The starting design is a 71-residue minibinder against a bacterial methylated-DNA--protein-cysteine methyltransferase. Its third helix lies along the target, while its first helix and the following loop add a neighbouring foothold. Every structure and outcome here is computed, and none is measured.

Target sequence: MEIIHQKTIDTPLGEMIACAVNGGICLLEFTDRKNIEKQLKSLSKVLNAEIVEKEHALFSQLEKELREYFEGKRKQFDIPLFTTGTEFQEKVWRLLREIPMGEIRTYKQQSEFLGNPKAIRAVGTANGINKIAILIPCHRVIGSNGALIGYAGGIWRKQKLLELEKAILF

Starting design: SQFWRNIYDGDYIEADLKQAKRMRKGAEIALKFLQKNPEVGDPKLVKRMIEYLAELVEDFDFMIIFIKENL

On binder helix 3, D59 meets the target loop around S144, while F62, I65 and F66 cover the target helix running from I120 to I129. On binder helix 1, the backbone of Y8 pairs with that of target I155 and W156. Below, residues belong to the binder unless marked as the target's.

## Design 1: position 69

Does E69->Q undermine what the starting design does well?

Prediction: No, it keeps pace, and the start remains the current lead. On helix 3, glutamate rests against target T125 and I129. Glutamine, whose amide can donate hydrogen bonds, bonds to the target's T125 backbone and trades target I129 for G128, without a clear benefit.

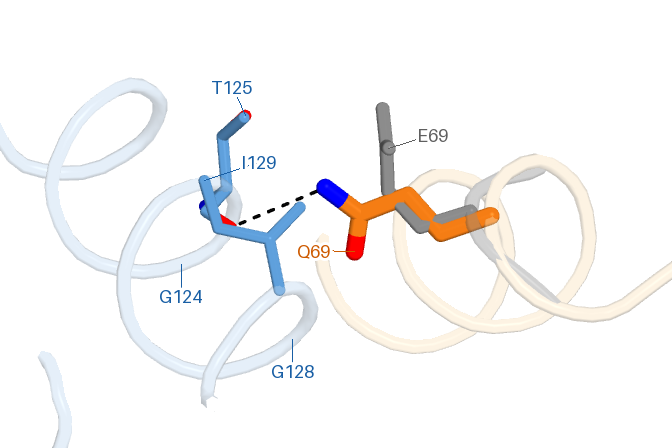
E69->Q, with the old side chain gray, the new one orange, and target T125, G128 and I129 blue. Dashes in these pictures mark polar contacts in a single prediction; some don't hold up in repeat predictions, and the text doesn't count them.

## Design 2: positions 62 and 69

Are F62->D and E69->H bad news for binding?

Prediction: Yes, very bad news. The binder has no reliable placement. Putting a charge where phenylalanine covers target Y107, I120 and G124 is a likely cause, though the histidine may contribute.

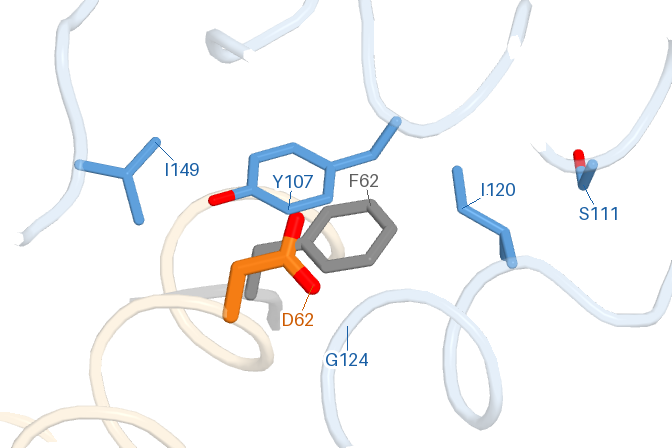
F62->D beside target Y107, I120 and G124.

## Design 3: position 9

Does D9->P leave the target bound more firmly?

Prediction: No, less firmly. Proline settles against target W156, which aspartate only grazes, but neighbouring Y8 loses its backbone pairing with target I155 and W156. Proline's rigid ring probably distorts this end of helix 1.

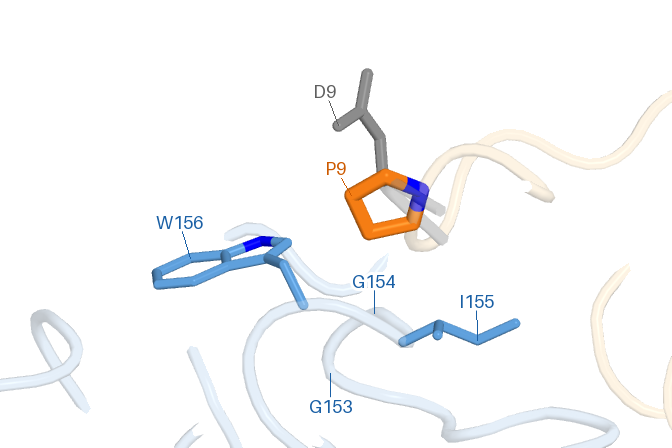
D9->P near target G154, I155 and W156.

## Design 4: positions 8 and 71

Do Y8->L and L71->Y cost us any binding?

Prediction: Yes, a great deal, and no trustworthy complex emerges. The changes remove the ring lying against target W156 and enlarge the final residue near target N35. Either could be responsible.

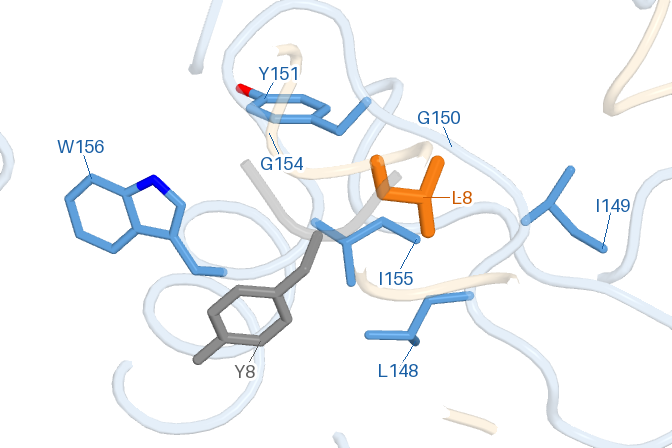
Y8->L laid onto the earlier pose, near target I155 and W156.

## Design 5: position 69

How does E69->W affect complex formation?

Prediction: It is essentially unaffected. Tryptophan leans on target T125 and I129 as glutamate does, suggesting that this site has room for bulk but does not reward it.

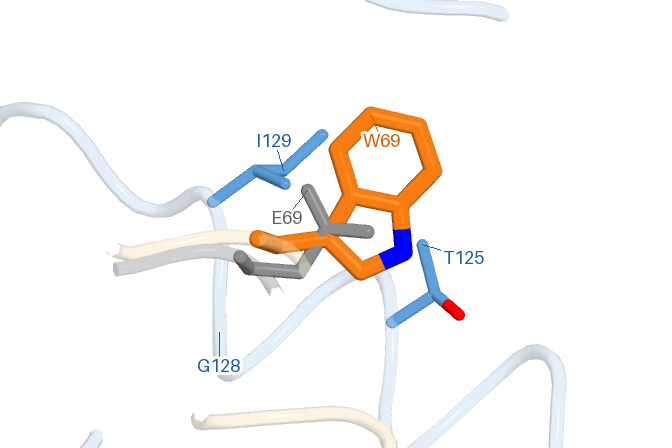
E69->W beside target T125, G128 and I129.

## Design 6: positions 63 and 70

Do M63->W and N70->T undermine the current lead?

Prediction: Yes, severely, leaving the binder's placement uncertain. On helix 3, M63 only brushes target I149, while N70 hydrogen-bonds to target R33. Tryptophan may crowd its surroundings, or threonine may fall short of that arginine.

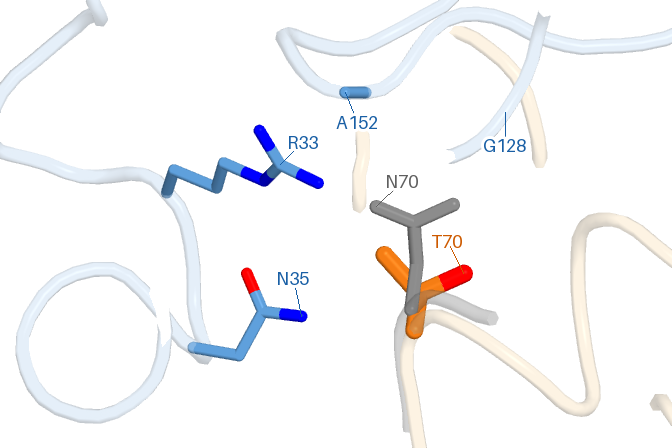
N70->T laid onto the earlier pose, near target R33 and N35.

## Design 7: positions 7 and 66

Are I7->Y and F66->Y bad news for binding?

Prediction: Yes, they are. Y7 keeps isoleucine's contact with target I155 and hydrogen-bonds to the target's I149 backbone, while Y66 adds a bond to target Y107. However, Y12 loses its bond to target Y151, and I65 and E69 leave target T125. Fitting the larger side chains may disturb the wider interface.

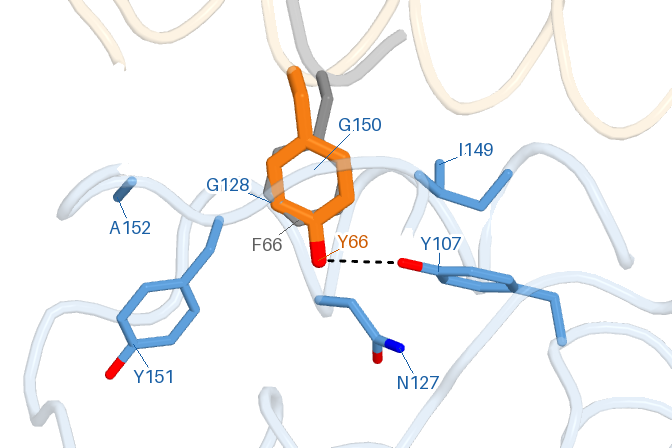
F66->Y among target Y107, G128, G150 and Y151.

## Design 8: position 9

Does D9->T leave the target held more firmly?

Prediction: Yes, more firmly, and this becomes the current lead. Both residues merely skim target G153, G154 and W156, so the contacts do not explain the gain.

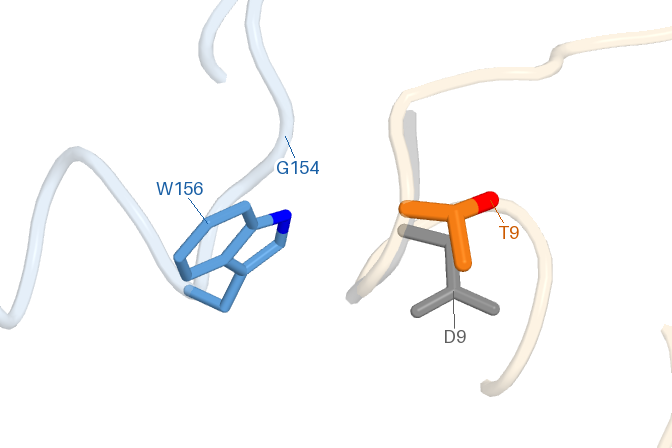
D9->T near target G154 and W156.

## Design 9: positions 11 and 55

Do D11->I and E55->R cost us anything?

Prediction: No, binding holds, and the lead is unchanged. In the loop, isoleucine makes fuller contact with target K34. On helix 3, arginine keeps glutamate's contact with target S144 and adds a hydrogen bond to target N145, but the additions bring no net advantage.

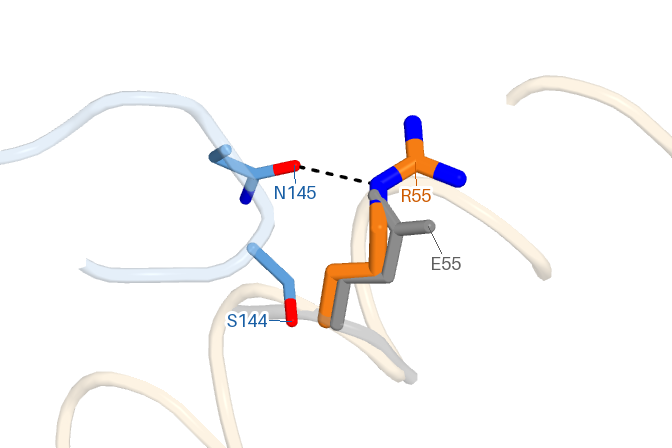
E55->R beside target S144 and N145.

## Design 10: position 71

What does L71->Y do to complex formation?

Prediction: It is disfavoured. Leucine's backbone bond to target N35 gives way to tyrosine resting on target K34, and the binder shifts. F3 and R5 now pair with the target backbone, but Y8 loses its own pairing and I7 leaves target I155, apparently a poor exchange.

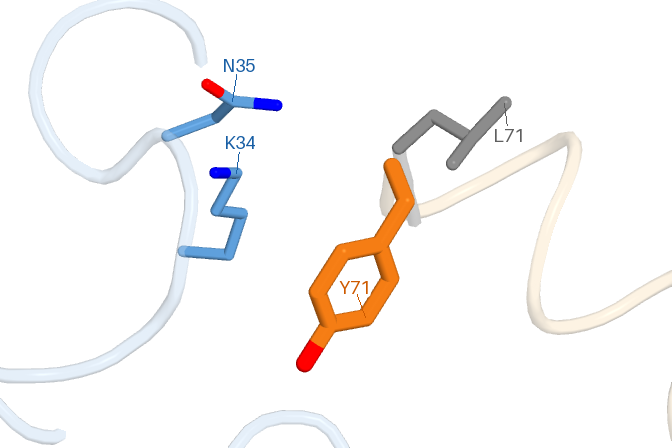
L71->Y beside target K34 and N35.

## Design 11: positions 52 and 65

Do Y52->Q and I65->Q undermine the current lead?

Prediction: Yes, they do. Position 52 loses its contact with target N145. Further along helix 3, Q65 stays against target R121 and G124 but replaces packing against target T125 with a hydrogen bond. Losing nonpolar surface at either site may outweigh that bond.

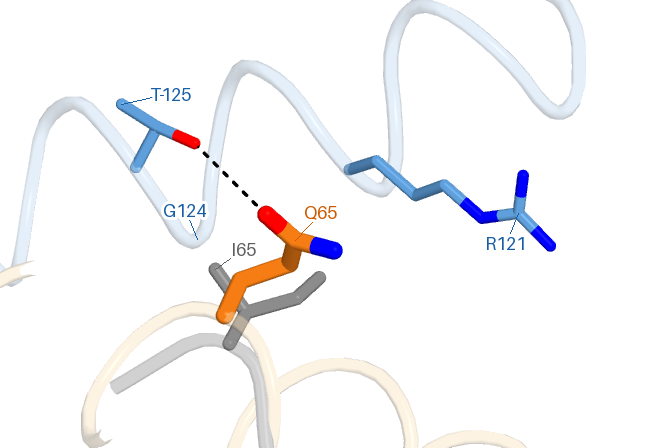
I65->Q against target R121, G124 and T125.

## Design 12: positions 12 and 52

Are Y12->Q and Y52->G bad news for binding?

Prediction: Yes, very bad news, with no dependable binding arrangement. In the lead, Y12 lies lightly against target K34, G150 and Y151, and Y52 meets target N145. Removing both rings may weaken the binder's own fold, especially as glycine tends to destabilize helices.

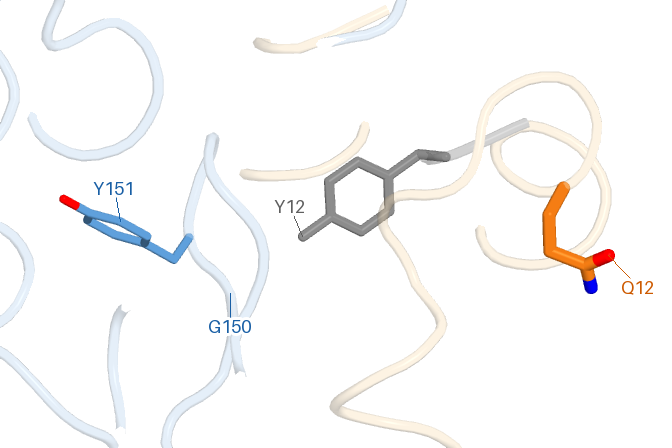
Y12->Q laid onto the earlier pose, near target G150 and Y151.

## Design 13: position 62

Does F62->Y leave the target bound more firmly?

Prediction: No, about as firmly, so the lead stays. The ring still covers target Y107, I120 and G124. New hydrogen bonds to the target's S111 and Y107 backbone may only repay the cost of taking the hydroxyl out of water.

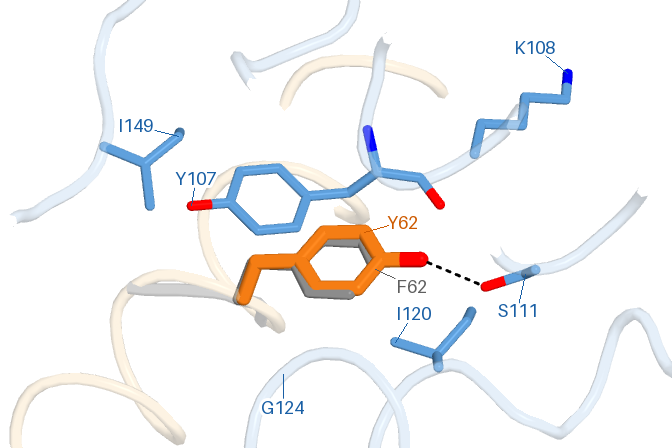
F62->Y among target Y107, S111, I120 and G124.

## Design 14: positions 58 and 62

Do E58->D and F62->I cost us any binding?

Prediction: No, they gain binding, and both are carried forward. D58 settles against target I120, which glutamate only grazes. I62 keeps target Y107 and I120 and exchanges target G124 for I149. D61 also reaches target R121, although D59 loses its bond to target S144. Smaller side chains may seat helix 3 better, but neither change can be credited alone.

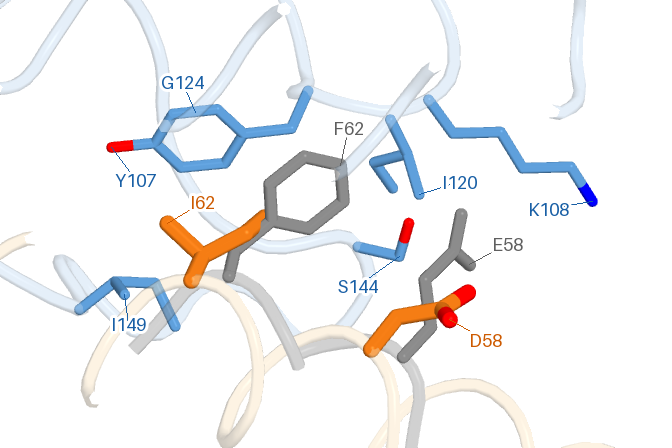
F62->I and E58->D near target Y107, I120 and I149.

## Design 15: positions 55 and 69

How do E55->N and E69->Q affect complex formation?

Prediction: It is favoured, giving a new lead. N55 adds a hydrogen bond to target N145, as does the Y52 backbone, and D59 regains its bond to target S144. Q69 bonds to the target's T125 backbone. Neutral amides may suit these sites because they both donate and accept hydrogen bonds. E69->Q alone makes little difference in design 1, so the gain may depend on N55 or on the altered surroundings.

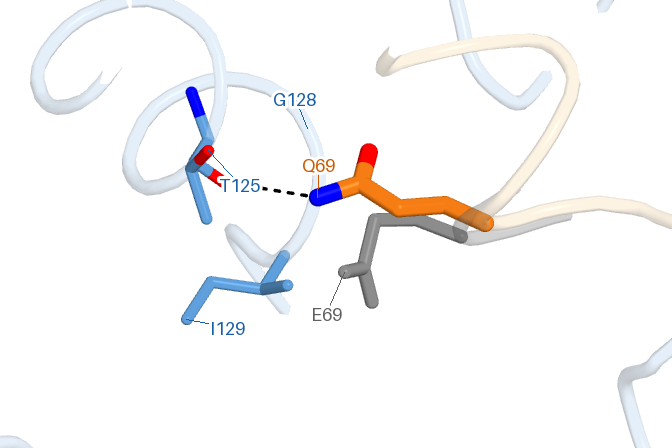
E69->Q beside target T125, G128 and I129.

## Design 16: position 59

Does D59->T undermine the current lead?

Prediction: Yes, it does. Threonine keeps target I149 but loses target G143 and the bond to the target's S144 backbone. The bonds from Y52 and N55 to target N145 also vanish, suggesting that aspartate's carboxylate anchors this whole network.

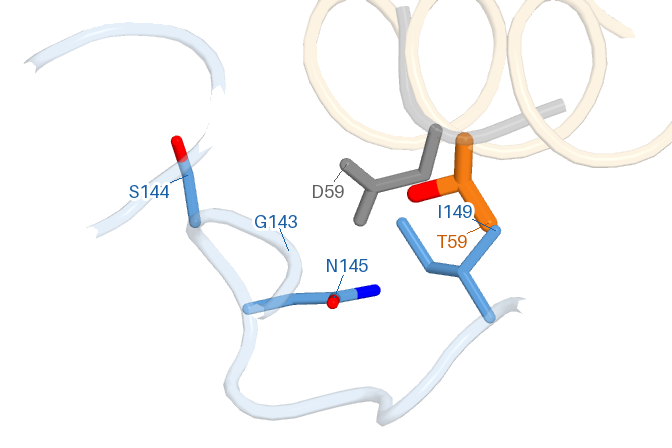
D59->T beside target G143, S144, N145 and I149.

## Design 17: positions 8 and 56

Are Y8->H and L56->F bad news for binding?

Prediction: No, neither good nor bad, and neither is kept. Histidine preserves the backbone pairing with target I155 and W156 and still offers the latter a flat ring. Phenylalanine, like leucine, hardly reaches target N145.

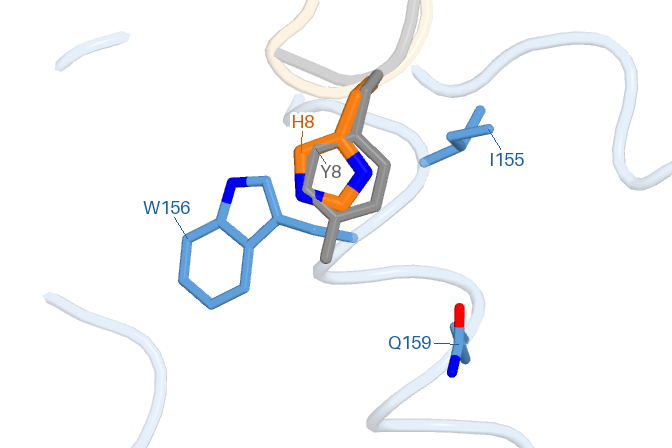
Y8->H near target I155, W156 and Q159.

## What this target wants

The best overall is design 15, which carries D9->T, E55->N, E58->D, F62->I and E69->Q and is predicted to bind far better than the start.

Final design: SQFWRNIYTGDYIEADLKQAKRMRKGAEIALKFLQKNPEVGDPKLVKRMIEYLANLVDDFDIMIIFIKQNL

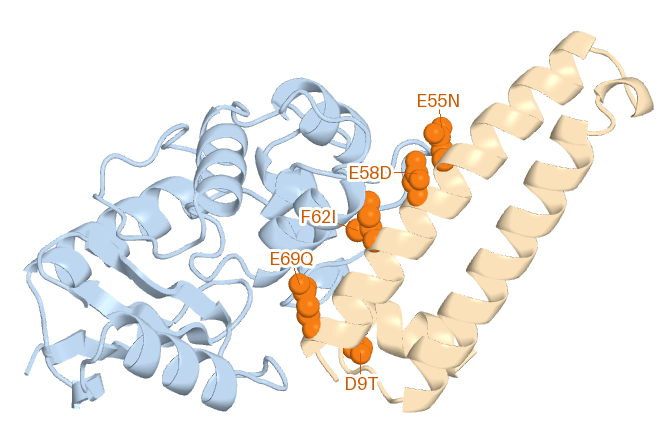
The final complex, with the target pale blue, the binder pale orange and the changed side chains as orange spheres.

The predictions favour a nonpolar centre on helix 3: isoleucine or an aromatic ring at 62 against target Y107 and I120, I65 against target R121 and T125, and F66 over target G128 and G150. Around it they favour short polar side chains, notably D59 at the target's S144 loop, supported by N55, D58, a salt bridge from D61 to target R121, and N70 at target R33. Position 69 tolerates variety.

On helix 1, they favour intact backbone pairing with target I155 and W156, probably a ring at 8, and threonine at 9. They argue against proline at 9, threonine at 59 and tyrosine at 71. Paired changes also cast doubt on a charge at 62, a polar residue at 65 and removal of the tyrosines at 12 and 52. An added hydrogen bond does not by itself promise better predicted binding, so check what the rest of the interface gives up to make it.